# Redesigning a minibinder against wheat eIF4E-1

We start with an 81-residue minibinder that has no well-defined way of sitting on its target, eukaryotic translation initiation factor 4E-1 from Triticum aestivum. Every structure and outcome here is computed, and none has been confirmed by experiment.

Here is the starting binder: MRRRIRFDIPELPPDPPDLPELRGPNVTRVLFSTDDGERYLIVNRLEPLSPTESRVRRYVFRVSPDGRLTLVERTEITYRA

And here is the target: MAEDTETRPASAGAEEREEGEIADDGDGSSAAAAGRITAHPLENAWTFWFDNPQGKSRQVAWGSTIHPIHTFSTVEDFWGLYNNIHNPSKLNVGADFHCFKNKIEPKWEDPICANGGKWTISCGRGKSDTFWLHTLLAMIGEQFDFGDEICGAVVSVRQKQERVAIWTKNAANEAAQISIGKQWKEFLDYKDSIGFIVHEDAKRSDKGPKNRYTV

A model of the two together, with the target as the first chain:
């Protein structure tokens, strides 16, 4: 198999050579503003992360493999990134993508995530591409009524299945979590029930944690 | 005020203007609308420059109600591995 280079291309792309905010024009008087003025801002800035499974062939405990790729805050920047990274179906088994609000790290130790939890959907291998993209678009486009509760989303490629998760801040806020879960199913046209797991419960359980909520 | 954006994926975005740089397998396009009812077509052309470096040329068009496209942004972004 050809070498797998997905781990770094997008993270190096965080150092853009041609500034979108500095567009060349013949007028000179508008150079500083042209690219920025025409961009379509998102409500939030988001950071896209990649977790590379290549380290699994060694010791998993050897350092975190989660790396930031790019931070974006415009529609145009999102698509510039997304169109230049692999879909989940092209990732190695064990890989994750994360897309979290800027300033929130995609780990449950992050103070904003610590009292939260996640909704998860599962699908067969190679089937998460559409679920992932539609989740990202609903999230960054602020289509959730309780979008302020959302920390980010994760897609996980595993040997037998793929999962997409939405992470939220306040697991105890039942009304917000139920709303997010129901809207998410609607956006994806997802038919099966889904469960919400509290991060703290998953940390303490020596067997799989139980769903706090189901929709 | 919360800014909402609805993406119109991926039915069949309008064809871009008939220009060579806007066609080919490395070109992607996305239609979206903003809450004020304006519609936009983003066209990205990926240009590999080296094994570790890629360039994306980005064009944004406003889509009028009759489907006419007006270029409102052209930018260039370089990504490195």
């Amino acid at each position: 198999m050809a070498e797998d280079t997905e781990t770094r291309p997008a993270s190096a792309g965080a150092e853009e050579r041609e500034e979108g905010e500095i567009a060349d024009d013949g007028d000179g008087s508008s150079a500083a503003a042209a690219g920025r003025i025409t961009a379509h801002p998102l409500e939030n800035a988001w950071t896209f992360w990649f977790d590379n499974p290549q380290g699994k062939s060694r010791q998993v405990a050897w350092g975190s493999t989660i790396h930031p790729i790019h931070t974006f805050s415009t529609v145009e920047d999102f698509w510039g990134l997304y169109n230049n990274i692999h879909n989940p179906s092209k990732l190695n088994v064990g890989a994750d993508f994360h897309c979290f609000k800027n300033k929130i790290e995609p780990k449950w130790e992050d103070p904003i995530c610590a009292n939260g939890g996640k909704w998860t959907i599962s699908c067969g291998r190679g089937k998460s591409d559409t679920f992932w993209l539609h989740t990202l678009l609903a999230m960054i486009g602020e289509q959730f009524d309780f979008g302020d509760e959302i920390c980010g989303a994760v897609v996980s490629v595993r040997q037998k299945q793929e999962r997409v998760a939405i992470w939220t801040k306040n697991a105890a806020n039942e009304a917000a979590q139920i709303s997010i879960g129901k809207q998410w199913k609607e956006f994806l046209d997802y038919k099966d029930s889904i469960g919400f797991i509290v991060h703290e419960d998953a940390k303490r359980s020596d067997k799989g944690p139980k769903n706090r909520y189901t929709v | 005020m919360r800014r909402r954006i609805r993406f119109d994926i991926p039915e069949l975005p309008p064809d871009p203007p008939d220009l060579p740089e806007l066609r080919g397998p490395n070109v992607t396009r996305v239609l979206f609308s903003t809450d004020d009812g304006e519609r936009y077509l983003i066209v990205n052309r990926l240009e590999p420059l080296s094994p570790t470096e890629s360039r994306v040329r980005r064009y944004v068009f406003r889509v009028s109600p009759d489907g006419r496209l007006t270029l409102v942004e052209r930018t260039e972004i370089t990504y490195r591995a």

Each variant is made from the best design so far, which we call the incumbent, and is compared with it.

## 1. I9L

We begin with I9L, which exchanges the binder's loop residue Ile9 for its isomer. Without a reliable starting pose, we cannot say what Ile9 touches.

Predicted binding deteriorates slightly versus the incumbent. The placement is still uncertain with Leu9, so no contact explains the difference, and we keep the starting design.

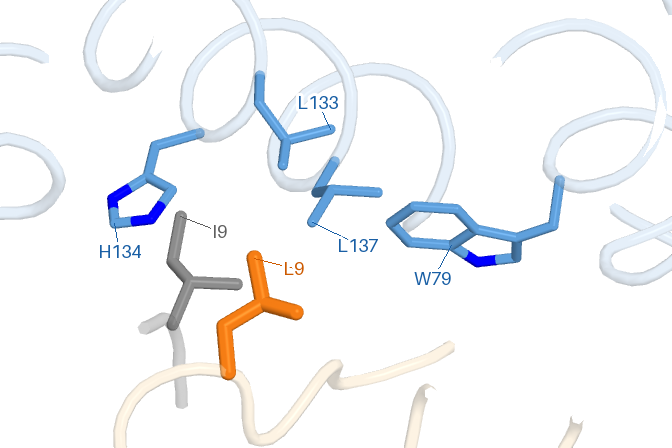
The I9L site is shown with target Trp79, Leu133, His134 and Leu137, with the old side chain in gray, the new one in orange and target residues in blue. Each close-up shows one of several predicted models, with close polar atoms joined by dashes; a bond that most other predictions lack is treated as absent in the text.

## 2. I9P and E76Q

Now I9P puts proline in the same loop, while E76Q removes a negative charge from the binder's fourth strand. Neither original residue has partners we can assign.

Honestly, this variant looks like a wash in the prediction. Restricting the loop and neutralizing the glutamate still leave the binder without a settled position, and the starting design stays.

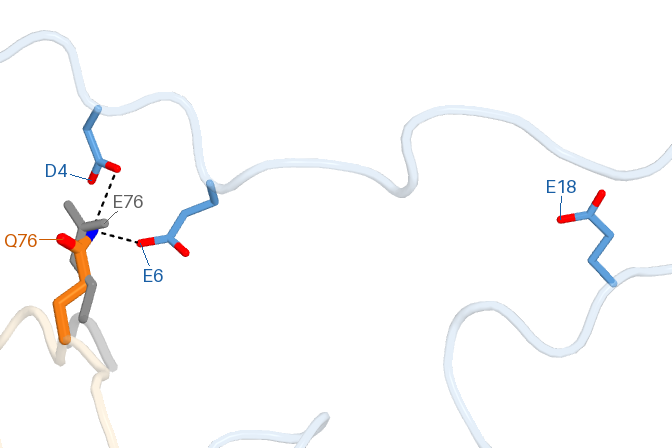
The binder's E76Q substitution is shown with target Asp4, Glu6 and Glu18.

## 3. I9P, E76Q and T78V

Take those two substitutions and add T78V, which replaces a hydroxyl with a methyl group on the fourth strand. Again, the old contacts are unknown.

This variant is predicted to bind more tightly than the incumbent, and all three substitutions carry forward. We now have a pose to read, yet none of the new residues makes a consistent target contact. Comparison with variant 2 points to T78V, at least alongside the other two. Valine suits strands well, so it may help through the binder's own structure.

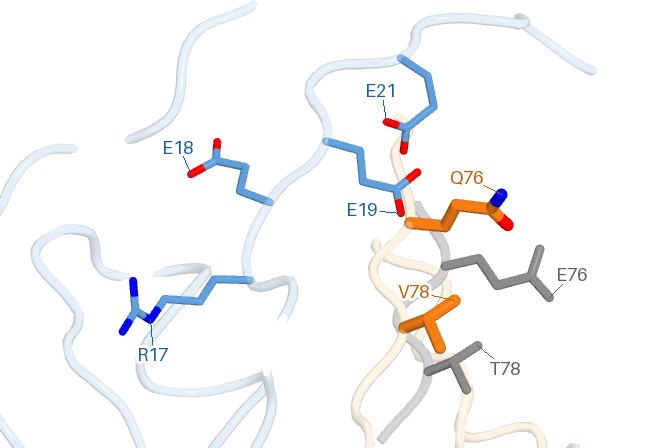
T78V and E76Q are shown with target Arg17, Glu18, Glu19 and Glu21.

## 4. E73P, Q76E and V78T

Here Q76E and V78T restore two starting residues, and E73P puts proline into the same strand. The binder's Gln76 and Val78 have no regular partners, while its Glu73 lies near a like charge, the target's Glu76.

With these installed, we expect an inferior binder, so the incumbent stays. The pose becomes uncertain again. Proline lacks the backbone NH used in strand pairing, which may outweigh any relief of repulsion, but we cannot separate its effect from the two reversions.

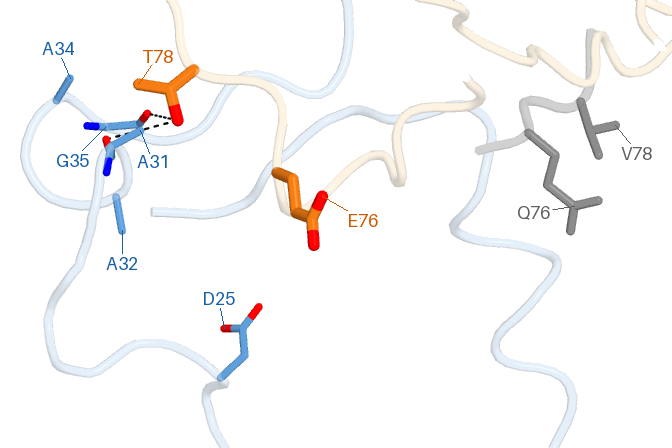
V78T and Q76E are shown with target Asp25, Ala31, Ala32, Ala34 and Gly35, with the old binder laid onto the new pose.

## 5. Q76R

Q76R brings a long, positively charged side chain to the place of the binder's Gln76, which has no lasting contact with the target.

Modelled binding probably deteriorates, and we retain glutamine. You might expect arginine to suit a target with so many acidic residues, but the variant cannot be placed reliably, and the contacts offer no explanation.

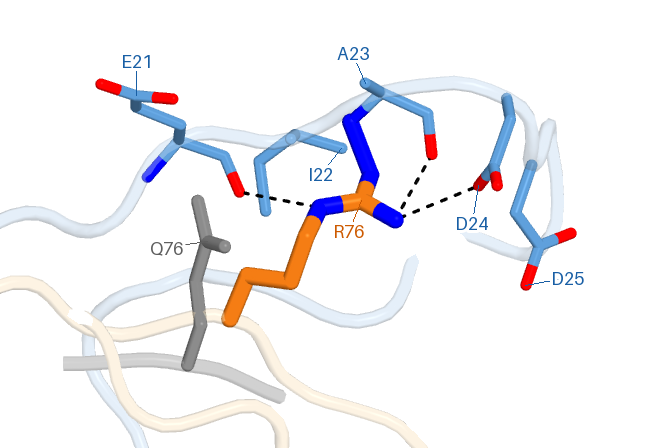
Q76R is shown with the target stretch from Glu21 to Asp25, with the old binder superimposed on the new pose.

## 6. A81S

We move to the binder's C-terminus, where Ala81 just grazes the target's Ser11. A81S adds a hydroxyl group.

The computed result is probably a step backward, so alanine stays. No dependable pose emerges to show a partner for the serine, and so faint an original contact tells us little about why.

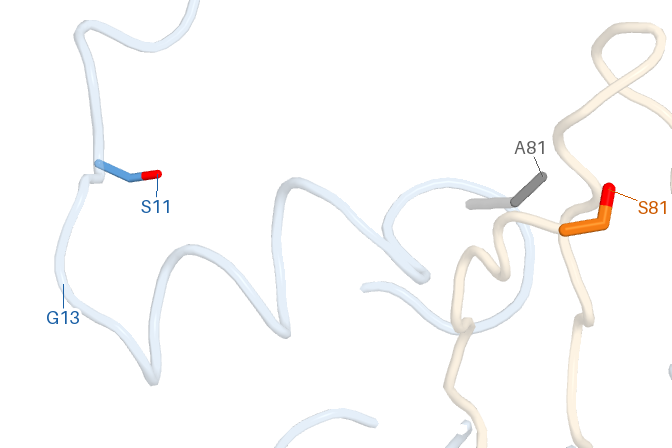
A81S is shown with target Ser11 and Gly13.

## 7. R2N and R3K

At the other end of the binder, we make R2N and R3K. Arg2 rests against target Glu43 and Glu142 and forms salt bridges with Glu142 and Asp148. Arg3 lies against target Pro41 and Glu43, hydrogen bonds to the backbone of target Leu42, and uses its own backbone to bond to Glu43.

This variant is predicted to bind less tightly than the incumbent, and both arginines remain. Its position on the target is unresolved. Asparagine cannot form salt bridges, and lysine keeps the charge but lacks arginine's broad hydrogen-bonding group. Either loss could matter on this acidic patch.

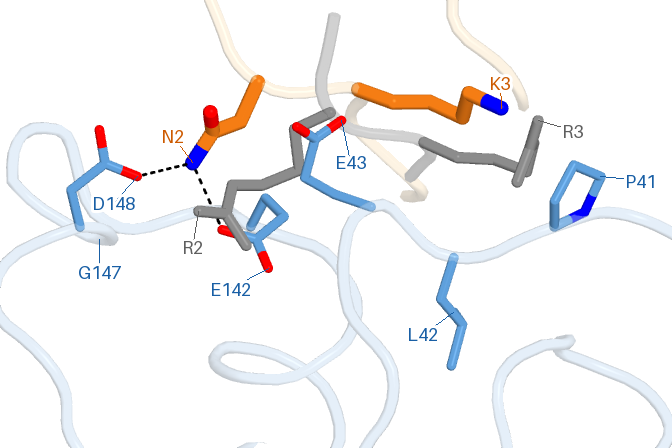
R2N and R3K are shown with target Pro41, Leu42, Glu43, Glu142, Gly147 and Asp148.

## 8. F7V and Y79K

F7V and Y79K replace two of the binder's aromatic residues. Phe7 nestles among target Val75, Trp79, Leu137 and Ile140. Tyr79 lies against target Gly80, Leu81 and Asn84 and hydrogen bonds to the Leu81 backbone.

With this pair installed, the binder is expected to be inferior, and we keep both rings. There is no longer a clear pose. Valine is plausibly too short to cover the hydrophobic patch, and lysine puts a flexible, charged chain where a flat ring sat. We cannot tell how the cost divides between them.

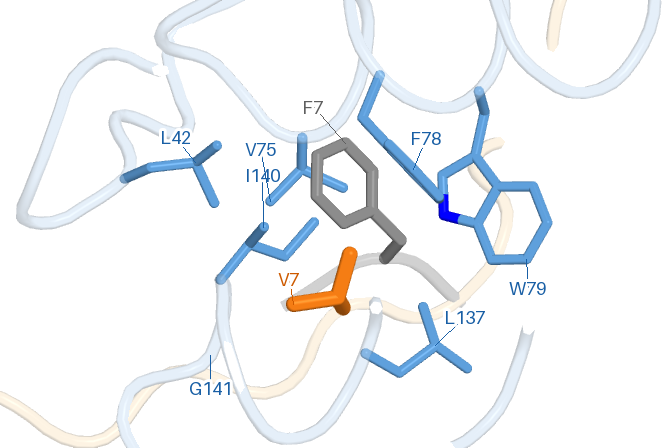
F7V is shown with target Leu42, Val75, Phe78, Trp79, Leu137, Ile140 and Gly141.

## 9. R4Y, T75L and I77Y

Next come R4Y in the binder's N-terminal loop, and T75L and I77Y on its fourth strand. Arg4 brushes target Gly141, Glu142 and Gln143, Thr75 has no steady partner, and Ile77 only skims target Glu16.

Predicted binding deteriorates versus the incumbent, and none of the three is kept. The new side chains cannot be placed with confidence. Added bulk or the loss of a positive charge near target Glu142 might be responsible, but such light contacts do not settle it.

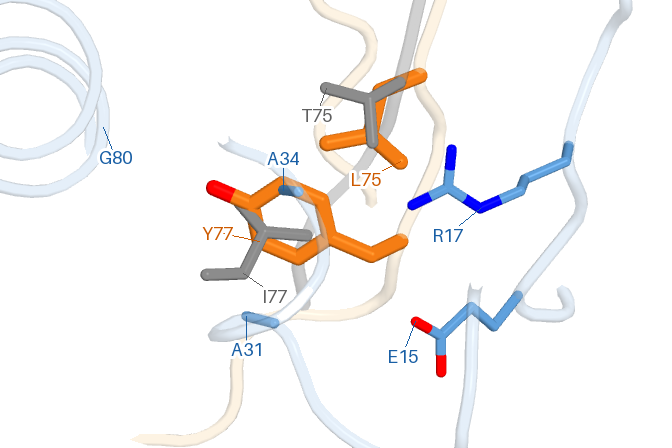
I77Y and T75L are shown with target Glu15, Arg17, Ala31, Ala34 and Gly80, with the old binder overlaid on the new pose.

## 10. R2L

R2L changes only the binder's Arg2, the residue that leans on target Glu43 and pairs its charge with Glu142 and Asp148.

In the prediction, this looks like a step backward, so Arg2 stays. The binder again loses its defined placement. Leucine offers nonpolar surface but no charge, and together with the asparagine in variant 7, it suggests that the salt bridges are what this position contributes.

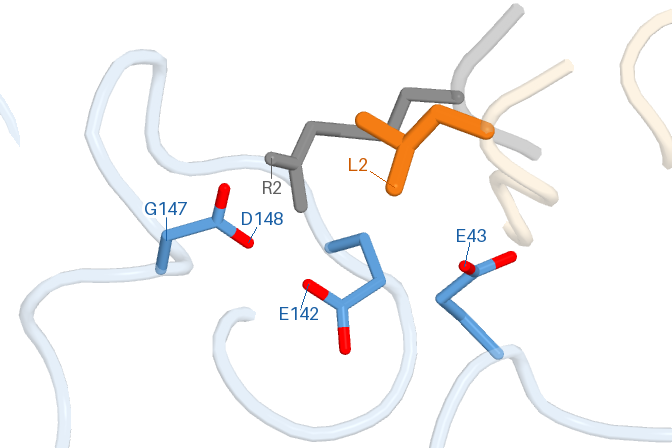
R2L is shown with target Glu43, Glu142, Gly147 and Asp148.

## 11. I42L

On the binder's second strand, Ile42 sits against Val75 and Glu76 of a target helix. I42L moves the side chain's branch one carbon farther from the backbone.

This variant is predicted to bind far more tightly, and it becomes the incumbent. Leu42 now meets target Glu76 and Trp79, and the pose shifts. The binder's Asn44 gains a hydrogen bond to target Asn83, while its Tyr79 trades the bond to target Leu81 for bonds to the backbone and side chain of Asp77. Leucine's shape likely lets the sheet settle more snugly against the helix. Notice how widely the contacts change with no change in size or charge.

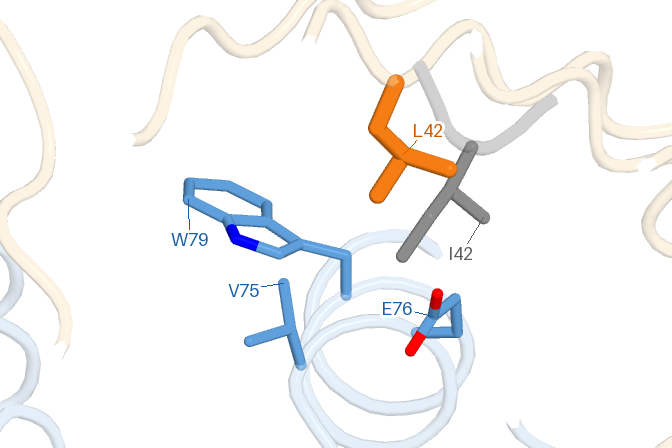
I42L is shown with target Val75, Glu76 and Trp79.

## 12. V30L and N44Q

V30L and N44Q each lengthen a binder side chain by one carbon. Val30, on the first strand, touches target Trp79, and Asn44, on the second, holds that hydrogen bond to target Asn83.

With both installed, we expect a superior binder, and both carry forward. Leu30 spans target Trp79 and Leu137, while Gln44 lies against Trp79 and hydrogen bonds to its backbone. The binder's Thr28 gains packing and a hydrogen bond with that tryptophan, although Phe7 loses touch with it. The binder's Leu46 also reaches target Asn83, and its Glu73 is no longer close to target Glu76. A fuller enclosure of Trp79 is a plausible reason for the gain, though the credit belongs to the pair.

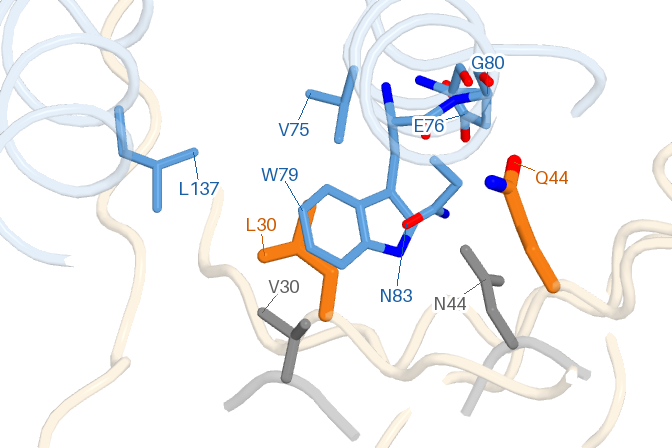
N44Q and V30L are shown with target Val75, Glu76, Trp79, Gly80, Asn83 and Leu137.

## 13. T34E and A81L

T34E adds a charge where the binder's Thr34 grazes target His40. A81L enlarges its terminal alanine, now lightly touching target Arg8, Pro9 and Ala10.

Computed binding holds steady, so the incumbent remains. Glu34 still only grazes His40, while Leu81 contacts target Asn84 and bonds through its backbone to Arg8. Elsewhere, contacts come and go, and the losses include a backbone bond between binder Arg74 and target Glu18. The changes may simply cancel.

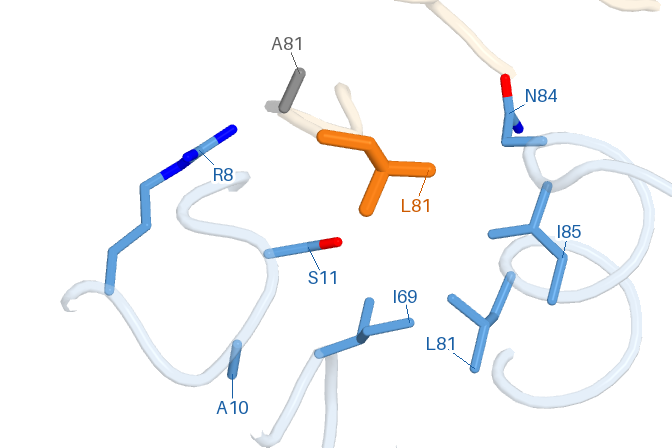
A81L is shown with target Arg8, Ala10, Ser11, Ile69, Leu81, Asn84 and Ile85.

## 14. S54T

On the binder's third strand, Ser54 hydrogen bonds to target Asn84. S54T keeps the hydroxyl and adds a methyl group.

The modelled result looks like a wash, and serine stays. Thr54 preserves the bond and adds some packing against Asn84, with a few contacts exchanged elsewhere. The shared hydroxyl may be all this position needs.

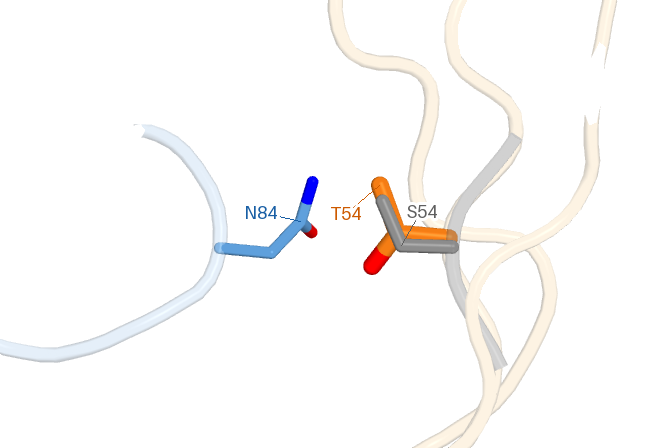
S54T is shown with target Asn84.

## 15. T75S and Q76E

T75S and Q76E alter the binder's fourth strand, which now runs along the target's N-terminal segment. Thr75 hydrogen bonds to target Glu15 and lies against Glu15, Glu16 and Arg17. Gln76 pairs backbones with target Glu16, makes a further hydrogen bond to it, and touches Glu18.

This variant is predicted to bind about as tightly as the incumbent, which we keep. The pose shifts, leaving Ser75 just touching target Ala23 and the binder's Glu76 near the like charge of target Asp24. These poorer-looking contacts do not explain the even outcome. Perhaps this target segment is flexible enough to accept several arrangements.

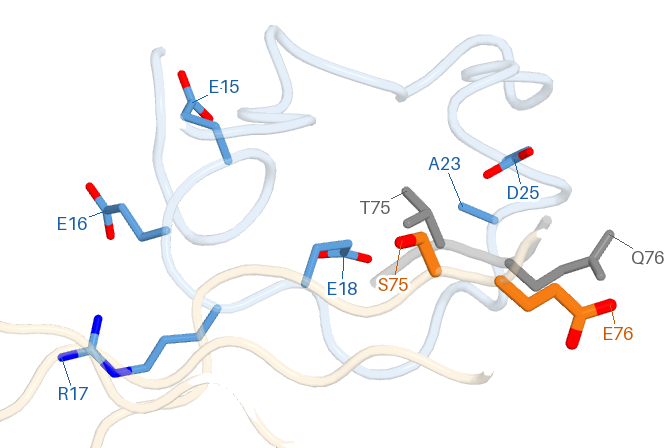
Q76E and T75S are shown with target Glu15, Glu16, Arg17, Glu18, Ala23 and Asp25.

## What this target wants from a binder

The best design overall is variant 12, carrying I9P, V30L, I42L, N44Q, E76Q and T78V. It has a confidently modelled interface and is predicted to bind far better than the start.

Here is its sequence: MRRRIRFDPPELPPDPPDLPELRGPNVTRLLFSTDDGERYLLVQRLEPLSPTESRVRRYVFRVSPDGRLTLVERTQIVYRA

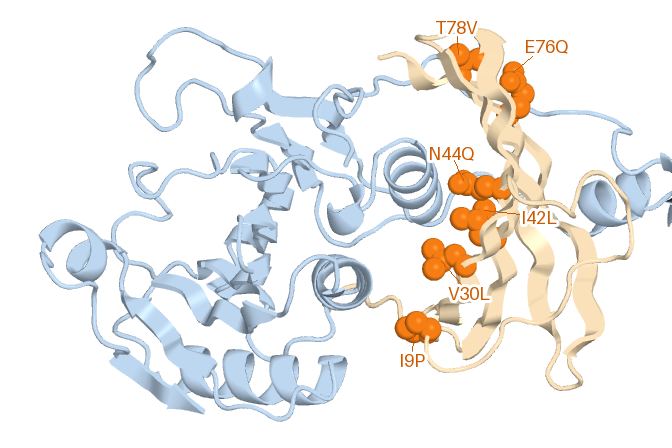
The whole final complex is shown with the target in pale blue, the binder in pale orange and the side chains that differ from the start as orange spheres.

Above all, the predictions favor a close fit around the target's Trp79 and its helix. Leucine at binder position 42 is the clearest single gain. Leucine at 30 and glutamine at 44 help as a pair, with Thr28 supplying hydrogen bonds beside them. The predictions also favor keeping the binder's aromatic pair, Phe7 on the hydrophobic patch of target Val75, Leu137 and Ile140, and Tyr79 against target Asp77, Gly80, Leu81 and Asn84.

At the target's acidic patch of Glu43, Glu142 and Asp148, they favor arginine at binder position 2, with Arg3 retained beside it. They also favor an intact fourth strand with valine at 78, whose backbone pairs with the target's N-terminal segment in the final model, although the exact alignment there seems adaptable. Binder position 54 accepts either serine or threonine.

The changes to avoid, on this computed evidence, are removing the charge at binder position 2, replacing Phe7 and Tyr79 together and, less certainly, putting proline in the fourth strand. Extra contacts at the edges bring no clear predicted gain, whereas small changes of shape facing the target's Trp79 helix do.